The target was a pyridoxamine 5'-phosphate oxidase family protein from Actinomycetes, or possibly one domain of it: MMPRRHQITMTPAEIADFLDREKTLVLGVQRPEAPHLTAMWFVRRGSDLLLWTYARSQKAVSARRHGRASVLVESGTTYETLQGLSADCDVEIVEDPDDVLAIGAAIADRYGSAMLSADSADGRAAELRAAGRRRIGLVLHPTRYRTWDHRKLGATTTTTAT

The starting binder was this nanobody: QVQLVESGGGLVQAGDSLRLACAASGITSRIRIMGWFRQAPGKEREYIARIKISIETGYYADSVKGRYTISRDNAKNTAYLQMNSLKPEDTANYYCAAALKSSSGTKPEEYDYWGQGTQVTVSS

The predicted pose of the binder on its target:
Amino acid sequence: MMPRRHQITMTPAEIADFLDREKTLVLGVQRPEAPHLTAMWFVRRGSDLLLWTYARSQKAVSARRHGRASVLVESGTTYETLQGLSADCDVEIVEDPDDVLAIGAAIADRYGSAMLSADSADGRAAELRAAGRRRIGLVLHPTRYRTWDHRKLGATTTTTAT
Amino acid sequence: QVQLVESGGGLVQAGDSLRLACAASGITSRIRIMGWFRQAPGKEREYIARIKISIETGYYADSVKGRYTISRDNAKNTAYLQMNSLKPEDTANYYCAAALKSSSGTKPEEYDYWGQGTQVTVSS
């Protein structure tokens, strides 16, 4: 018996928890020949996803041209533990240097010493400014989600109770 | 359609604090920036502060930096302006504004919706 899709979809709270747990987002942007896909660090703010990238990158060029992107976040090593989220997003381009640094700081808070390694607050601020040089921010506004949580299949023991 | 209602204005003495609130209602999910401006008699509307919703960061005009703090309660769709160490030159009508597009947020023409204003009077 094939499960109905809505039986394994995530609630808004589960989406937030999943995005706060998972470390890597795959960003998809349009190109003439094929989509450009890259793995990126990100941070969630409400329903929005904050990223940053070099201003001259394919990601930035395509996002600026089309104003749209797709995202994928997934996990699990067995069929029964697969979880995922795909979203269509509007893309907000952030170019103001102070705003770019604010996005970078939010990402740095999430990834800690993997991103900023200096021992002092001034040293970390200098690292952040250096990392933000020639970058832009991308704020993704999801407009449509597609989600699945196969752990809900393991919870469907109720099919034997009726 | 977004409606903005300011509150919290009043008469205070120099050195006092006030907290202004701006409650947003209507289709608020499209708001990208909420800002505060002020206008003294005979003057043009002056940028004071803004908060960029998606990055949750407040920014300030030099004239108020260190004395004012902008914040937002996401659940109530309300922006706040905490004003400390008030001076007589802070006397003005204070306006809340909301923008549906990303921008610098420092110019009145970048804002799509405005409140009616709340008066702050600081006596010496």

The target site combined strand residues (Arg45, Asp48, Leu50, Glu92, Ile93, Val94, Val139, His141), helix residues (Asp99, Ala102, Ile103) and the loop residue Asp96, so it was largely a mix of acidic and hydrophobic side chains. Numbering is sequential along each chain and follows no antibody scheme.

All structures and binding effects here were computed, and however plausible, none was measured. Each round changed the best design so far, called the parent. The first parent, the starting nanobody, could not be placed reliably on the target.

## Round 1

Ser54Trp + Tyr59Phe changed two CDR2 residues whose contacts were unknown. The predicted effect was negative. The variant had no dependable pose either, leaving no structural explanation.

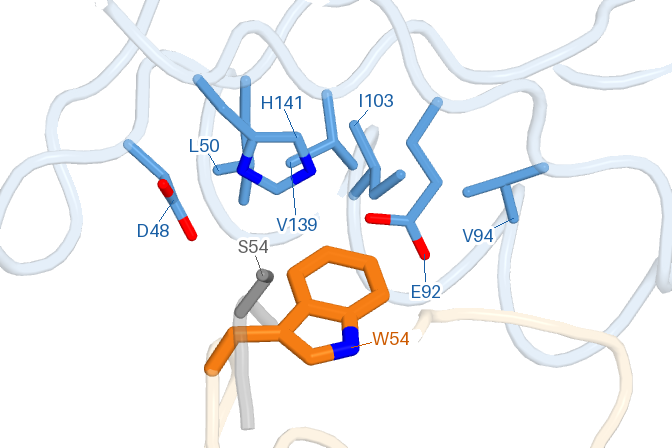
Ser54Trp, with the old side chain gray, the new one orange, and target residues including Asp48, Leu50 and Val139 blue. Throughout, dashed lines are the polar contacts of just the one model drawn; the text goes by what most predictions agree on, which may be fewer bonds.

## Round 2

Thr57Val + Gly105Asn removed a hydroxyl from CDR2 and added an amide to CDR3, again at positions with no known partners. This pair scored below the parent. Its placement stayed uncertain, so the cause was unclear.

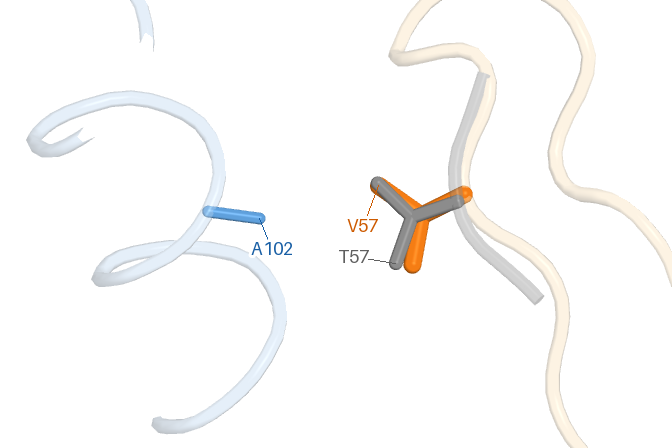
Thr57Val beside the target's Ala102.

## Round 3

Tyr59Ala cut a CDR2 aromatic side chain, its contacts still undefined, down to a methyl group. The predicted gain was large, and this design became the parent.

The nanobody now had a defined pose, yet its Ala59 made no consistent contact with the target. Perhaps the ring had obstructed the approach of CDR2, an obstacle that phenylalanine in round 1 would have preserved.

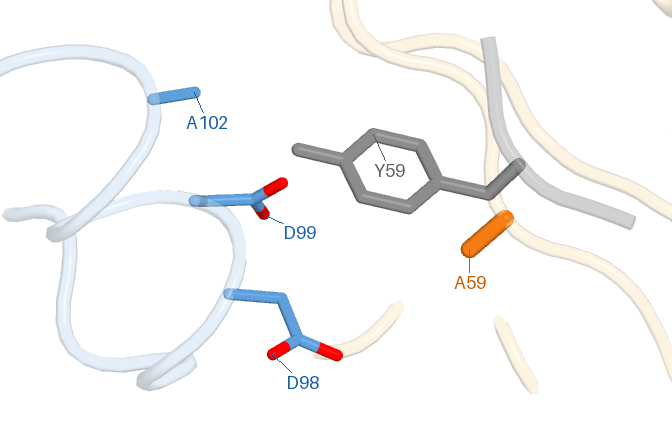
Tyr59Ala with target residues Asp98, Asp99 and Ala102.

## Round 4

Next came Arg32Thr + Ser54Gln. In CDR1, Arg32 lay against the target's Glu92 and His141, forming a salt bridge with the first and a hydrogen bond with the second. The binder's Ser54 rested on the target's Asp48 and hydrogen-bonded to it.

The changes were predicted to weaken binding greatly, and the pose became uncertain. Losing the positive charge or lengthening the serine could each have been responsible.

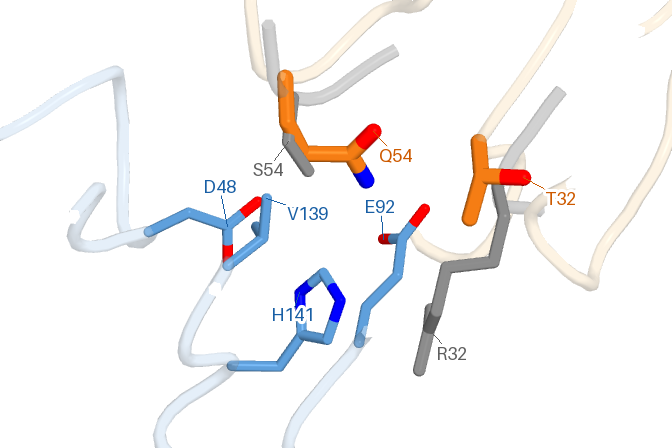
Arg32Thr + Ser54Gln with target residues Asp48, Glu92, Val139 and His141.

## Round 5

Arg32Ile + Thr57Val put hydrophobic side chains in place of that arginine and of a threonine hydrogen-bonded to the target's Asp99. The result was a large predicted loss.

The isoleucine only grazed target Glu92, and the valine hardly reached target Asp99 and Ala102. The binder's Ile55 moved from target Val94 to Leu50, while its Ser102 lost a hydrogen bond to target Glu92. Nonpolar groups probably made poor partners for these carboxylates.

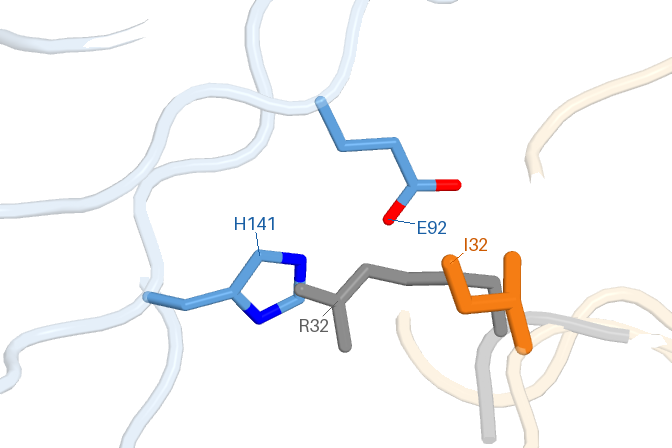
Arg32Ile with the target's Glu92 and His141.

## Round 6

Glu110Asp shortened a CDR3 side chain that had no regular partner on the target. It scored about level with the parent and was not kept. The aspartate also stayed out of contact, consistent with a conservative change outside the interface.

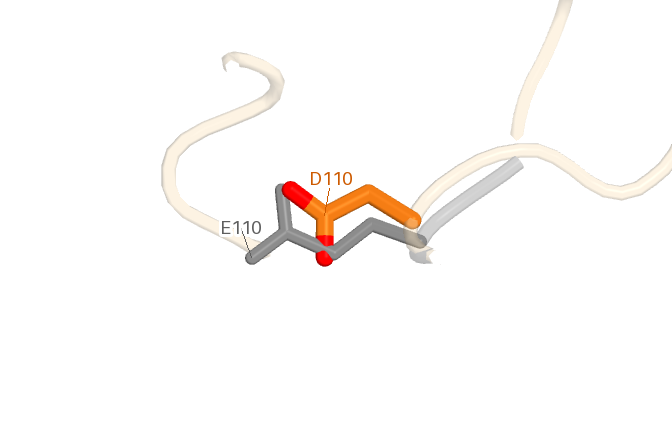
Glu110Asp, with no target residue near enough to show.

## Round 7

Arg32Lys + Ser54Asp kept a positive charge at the position facing target Glu92 and His141, and made the partner of target Asp48 acidic. The variant scored far below the parent and could no longer be placed with confidence.

The new aspartate may have been repelled by the target's Asp48. Lysine also lacks arginine's broad, flat hydrogen-bonding group, but the two effects could not be separated.

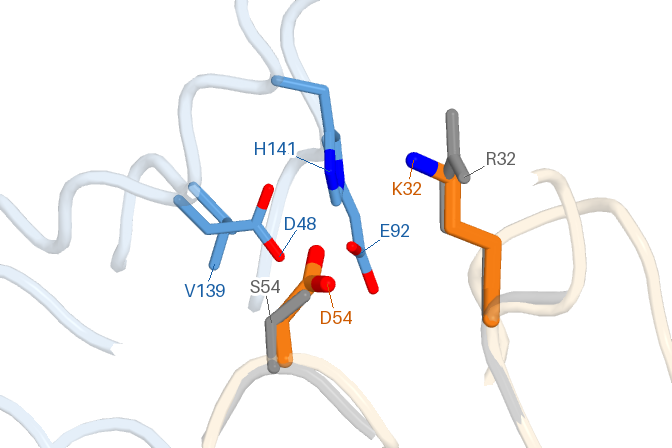
Arg32Lys + Ser54Asp laid onto the parent's pose, with target residues Asp48, Glu92, Val139 and His141.

## Round 8

Lys52His + Glu110Asp paired a CDR2 change with the CDR3 change from round 6. The lysine had leaned on the target's Asp99 in a salt bridge, while the glutamate had no steady partner. Together the changes were predicted to strengthen binding greatly, and both were carried forward.

The histidine still touched target Asp99 and hydrogen-bonded to target Glu92, and the binder's Ser102 gained contact with target Val94. Since Glu110Asp alone had been neutral on the same parent, histidine was the likely source of the gain. Its compact ring may have fitted between the acids better than lysine did.

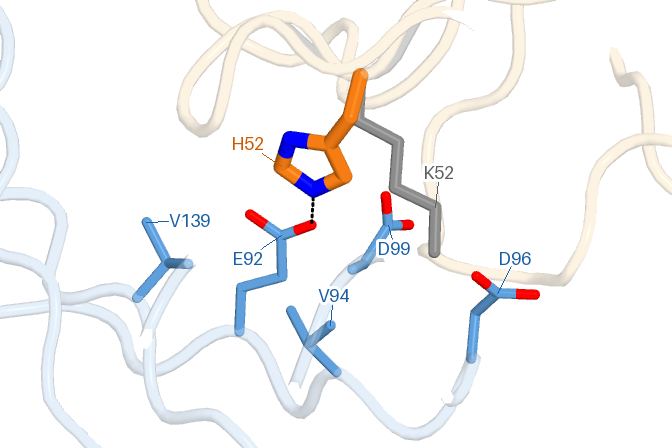
Lys52His with target residues including Glu92, Val94, Asp96 and Asp99.

## Round 9

Gly58Thr + Pro108Val changed one residue in CDR2 and one in CDR3, neither in sustained contact with the target. The predicted effect was positive, and the pair joined the parent.

Neither new side chain found a target partner, and the binder's His52 stopped resting on target Asp99. The contacts did not explain the gain, although replacing glycine and proline can alter a loop's preferred shape.

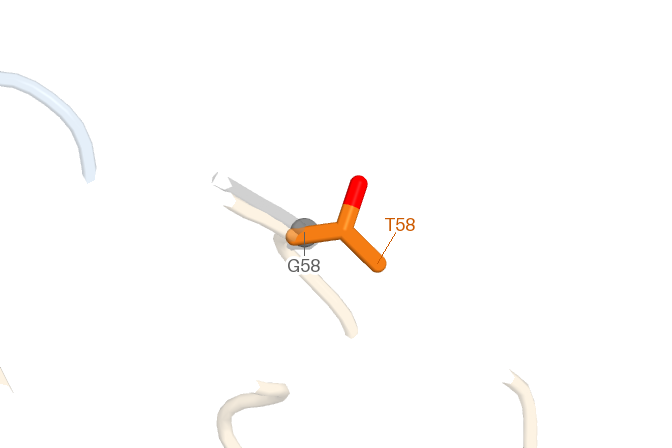
Gly58Thr, with no target residue within drawing range.

## Round 10

His52Asn + Ser54Thr altered the residues hydrogen-bonded to the target's Glu92 and Asp48, respectively. A large predicted loss followed.

Both hydrogen bonds disappeared: asparagine merely brushed target Asp99, and threonine only lay against target Asp48. The binder's Ile55 also lost target Val139, and its Ser102 lost target Val94. These polar contacts seemed to need a geometry that even chemically similar replacements did not supply.

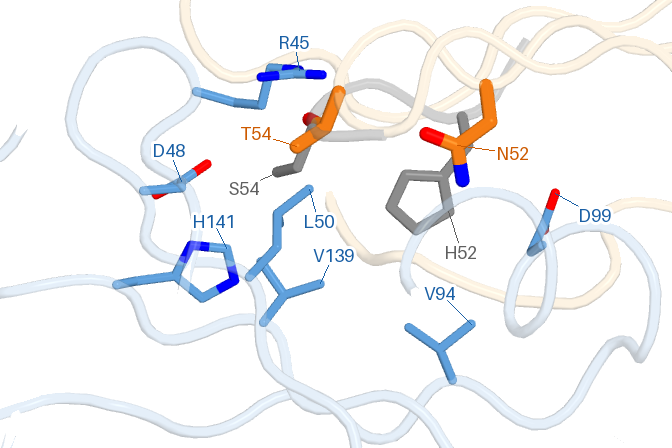
His52Asn + Ser54Thr with target residues including Asp48, Val94, Asp99 and Val139.

## Round 11

Ser54Lys + Ile55Leu changed two CDR2 neighbours. The serine bonded to target Asp48, and the isoleucine nestled among target Val94, Asp99, Ile103 and Val139. The predicted effect was strongly negative.

Lysine formed a salt bridge with target Asp48 and touched target His141, while leucine traded target Val139 for Leu50. The added charge pair apparently could not offset a poorer fit at one or both positions.

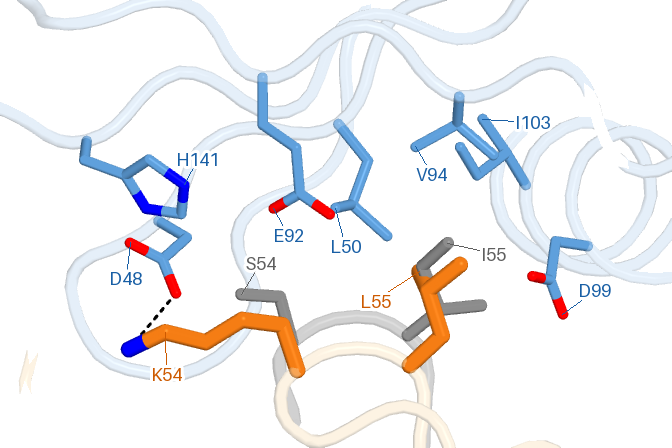
Ser54Lys + Ile55Leu with target residues including Asp48, Leu50, Val94 and Ile103.

## Round 12

Arg32Ser + Arg50Tyr replaced two arginines. The first engaged target Glu92 and His141, and the second, in CDR2, formed salt bridges with target Asp96 and Asp99. This design scored far below the parent, and no reliable pose remained. Removing two positive charges probably cost much of the attraction to this acidic surface.

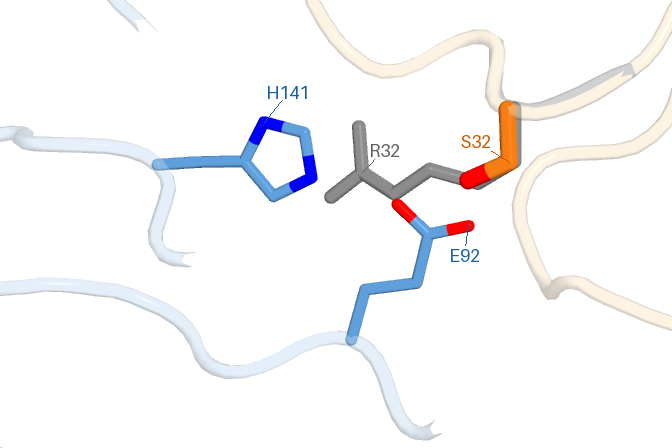
Arg32Ser superposed on the parent's pose, with the target's Glu92 and His141.

## Round 13

Arg32Asn + Ser104Asn changed the arginine at target Glu92 and His141 along with a CDR3 serine that lightly touched target Asp96. The pair was predicted to weaken binding sharply.

The binder's Asn32 still touched target Glu92 and hydrogen-bonded to target His141, and its Asn104 skimmed target Asp96 as serine had. Target Glu92 gained a backbone hydrogen bond from binder Ser102 but lost its salt bridge and its bond to binder His52. The missing charge was a plausible cause, though it was not tested alone.

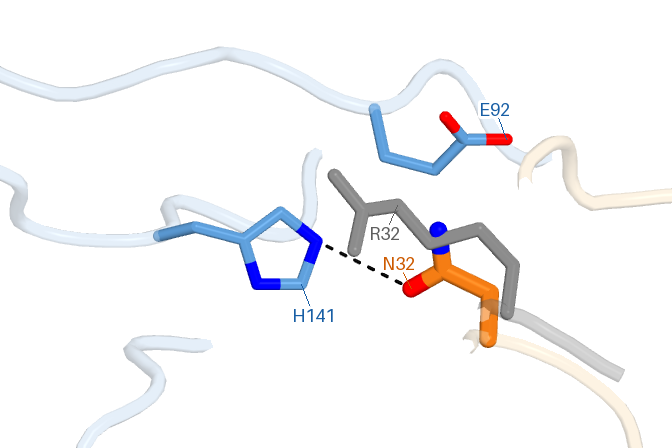
Arg32Asn with the target's Glu92 and His141.

## Round 14

Arg50Ser + His52Arg replaced the arginine bridging target Asp96 and Asp99 and the histidine bonded to target Glu92. The predicted loss was large.

The serine had no lasting contact, while the new arginine formed salt bridges with target Glu92 and Asp99. Binder Ile55 left target Val94 and Val139 for Leu50, and binder Ser102 exchanged target Val94 for a hydrogen bond to the backbone of target Ile93. Moving the charge along CDR2 seemed to disturb the surrounding packing.

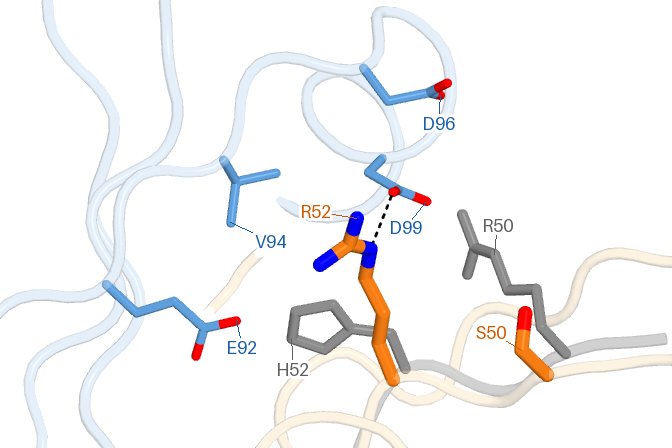
Arg50Ser + His52Arg with target residues Glu92, Val94, Asp96 and Asp99.

## Round 15

Ser102Asp changed a CDR3 serine that sat against the target's Glu92 and Val94 and hydrogen-bonded to the glutamate. On its own, it scored far below the parent.

The aspartate kept contact with target Val94 and bonded to the backbone of target Glu95, but its charge lay close to target Glu92 and Asp99. Repulsion, together with the lost bond to the glutamate, was the likely reason.

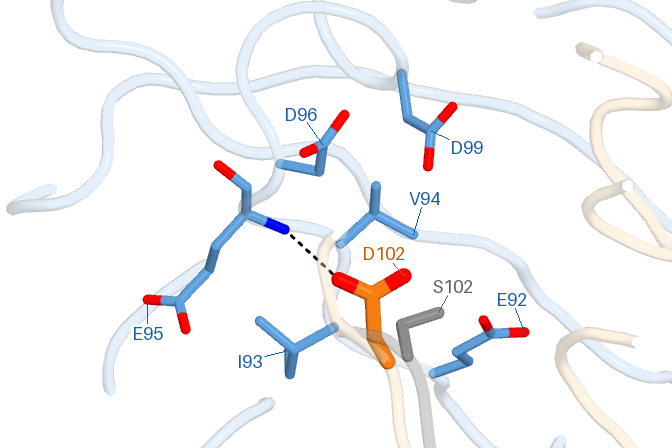
Ser102Asp with target residues including Glu92, Val94, Glu95 and Asp99.

## Round 16

Ile55Trp + Ser104Glu enlarged the residue seated among target Val94, Asp99, Ile103 and Val139, and made the serine grazing target Asp96 acidic. The predicted effect was heavily negative.

The pose shifted. Tryptophan additionally reached target Glu92 and Ala102 and hydrogen-bonded to target Asp99, while the glutamate held no contact. However, binder Arg50 lost both salt bridges, and binder Arg32 no longer lay against target Glu92. The bulky ring may have won its contacts by displacing more valuable ones.

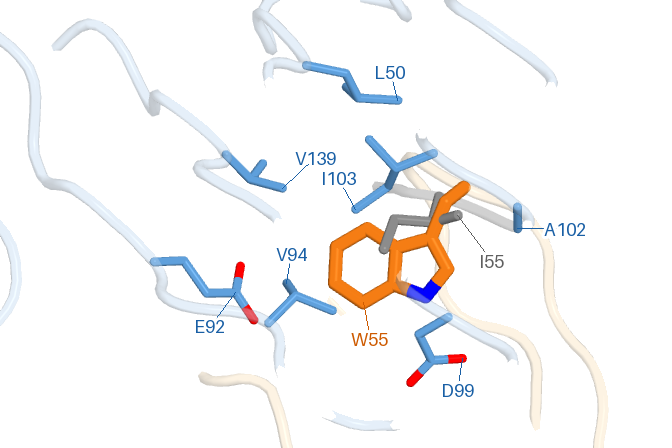
Ile55Trp with target residues including Val94, Asp99, Ala102, Ile103 and Val139.

## Round 17

His52Arg replaced the histidine bonded to target Glu92, this time with the binder's Arg50 intact. It was predicted to weaken binding.

The arginine formed salt bridges with target Glu92 and Asp99 and touched target Val94. Meanwhile, binder Arg32 lost its own bridge to target Glu92, and binder Ser54 left target Asp48 for Glu92 and Val139. The longer side chain probably competed for an acid that already had a partner.

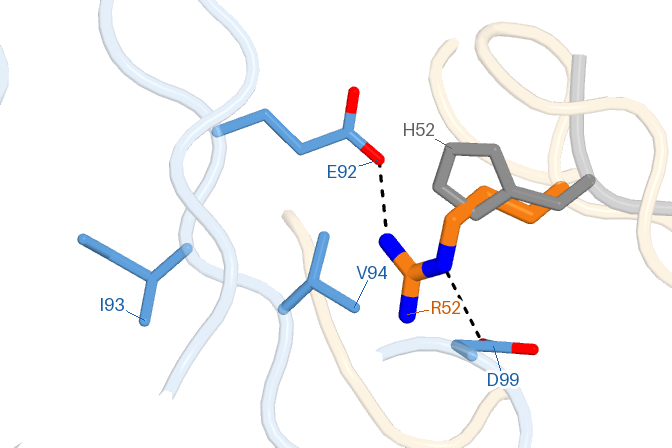
His52Arg with target residues Glu92, Ile93, Val94 and Asp99.

## The final design and its lessons

The best design came from round 9. It carried Lys52His + Gly58Thr + Tyr59Ala + Pro108Val + Glu110Asp, scored far above the start and had a confidently predicted interface.

Its sequence was: QVQLVESGGGLVQAGDSLRLACAASGITSRIRIMGWFRQAPGKEREYIARIHISIETTAYADSVKGRYTISRDNAKNTAYLQMNSLKPEDTANYYCAAALKSSSGTKVEDYDYWGQGTQVTVSS

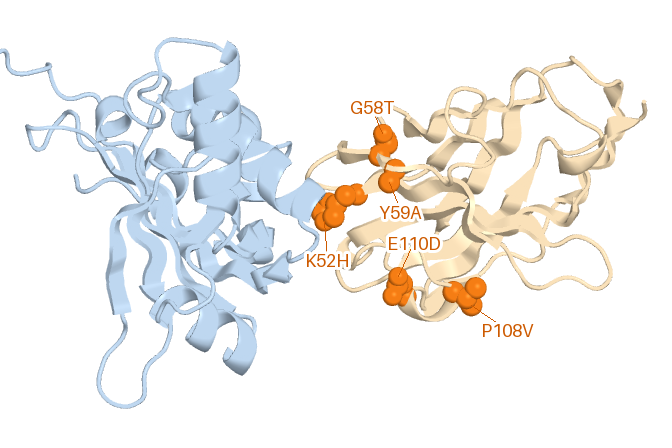
The final complex, with the target pale blue, the binder pale orange and side chains that differ from the start as orange spheres.

The predictions favored a binder that met the target's acids with precisely placed partners. Binder Arg32 paired with target Glu92 and His141, and binder Arg50 with target Asp96 and Asp99. Compact hydrogen-bonding side chains on the binder completed the network: His52 and Ser102 to target Glu92, Ser54 to target Asp48, and Thr57 to target Asp99. Binder Ile55 supplied a medium-sized hydrophobic group for target Val94, Ile103 and Val139. Of these binder positions, only 52 and 102 were changed singly, so the evidence for the others was less direct.

The predictions also favored alanine over an aromatic ring at binder position 59. They argued against removing either arginine, placing an acid at binder position 102, or adding bulk at positions 54 and 55. Extra salt bridges brought no predicted benefit when they displaced existing contacts.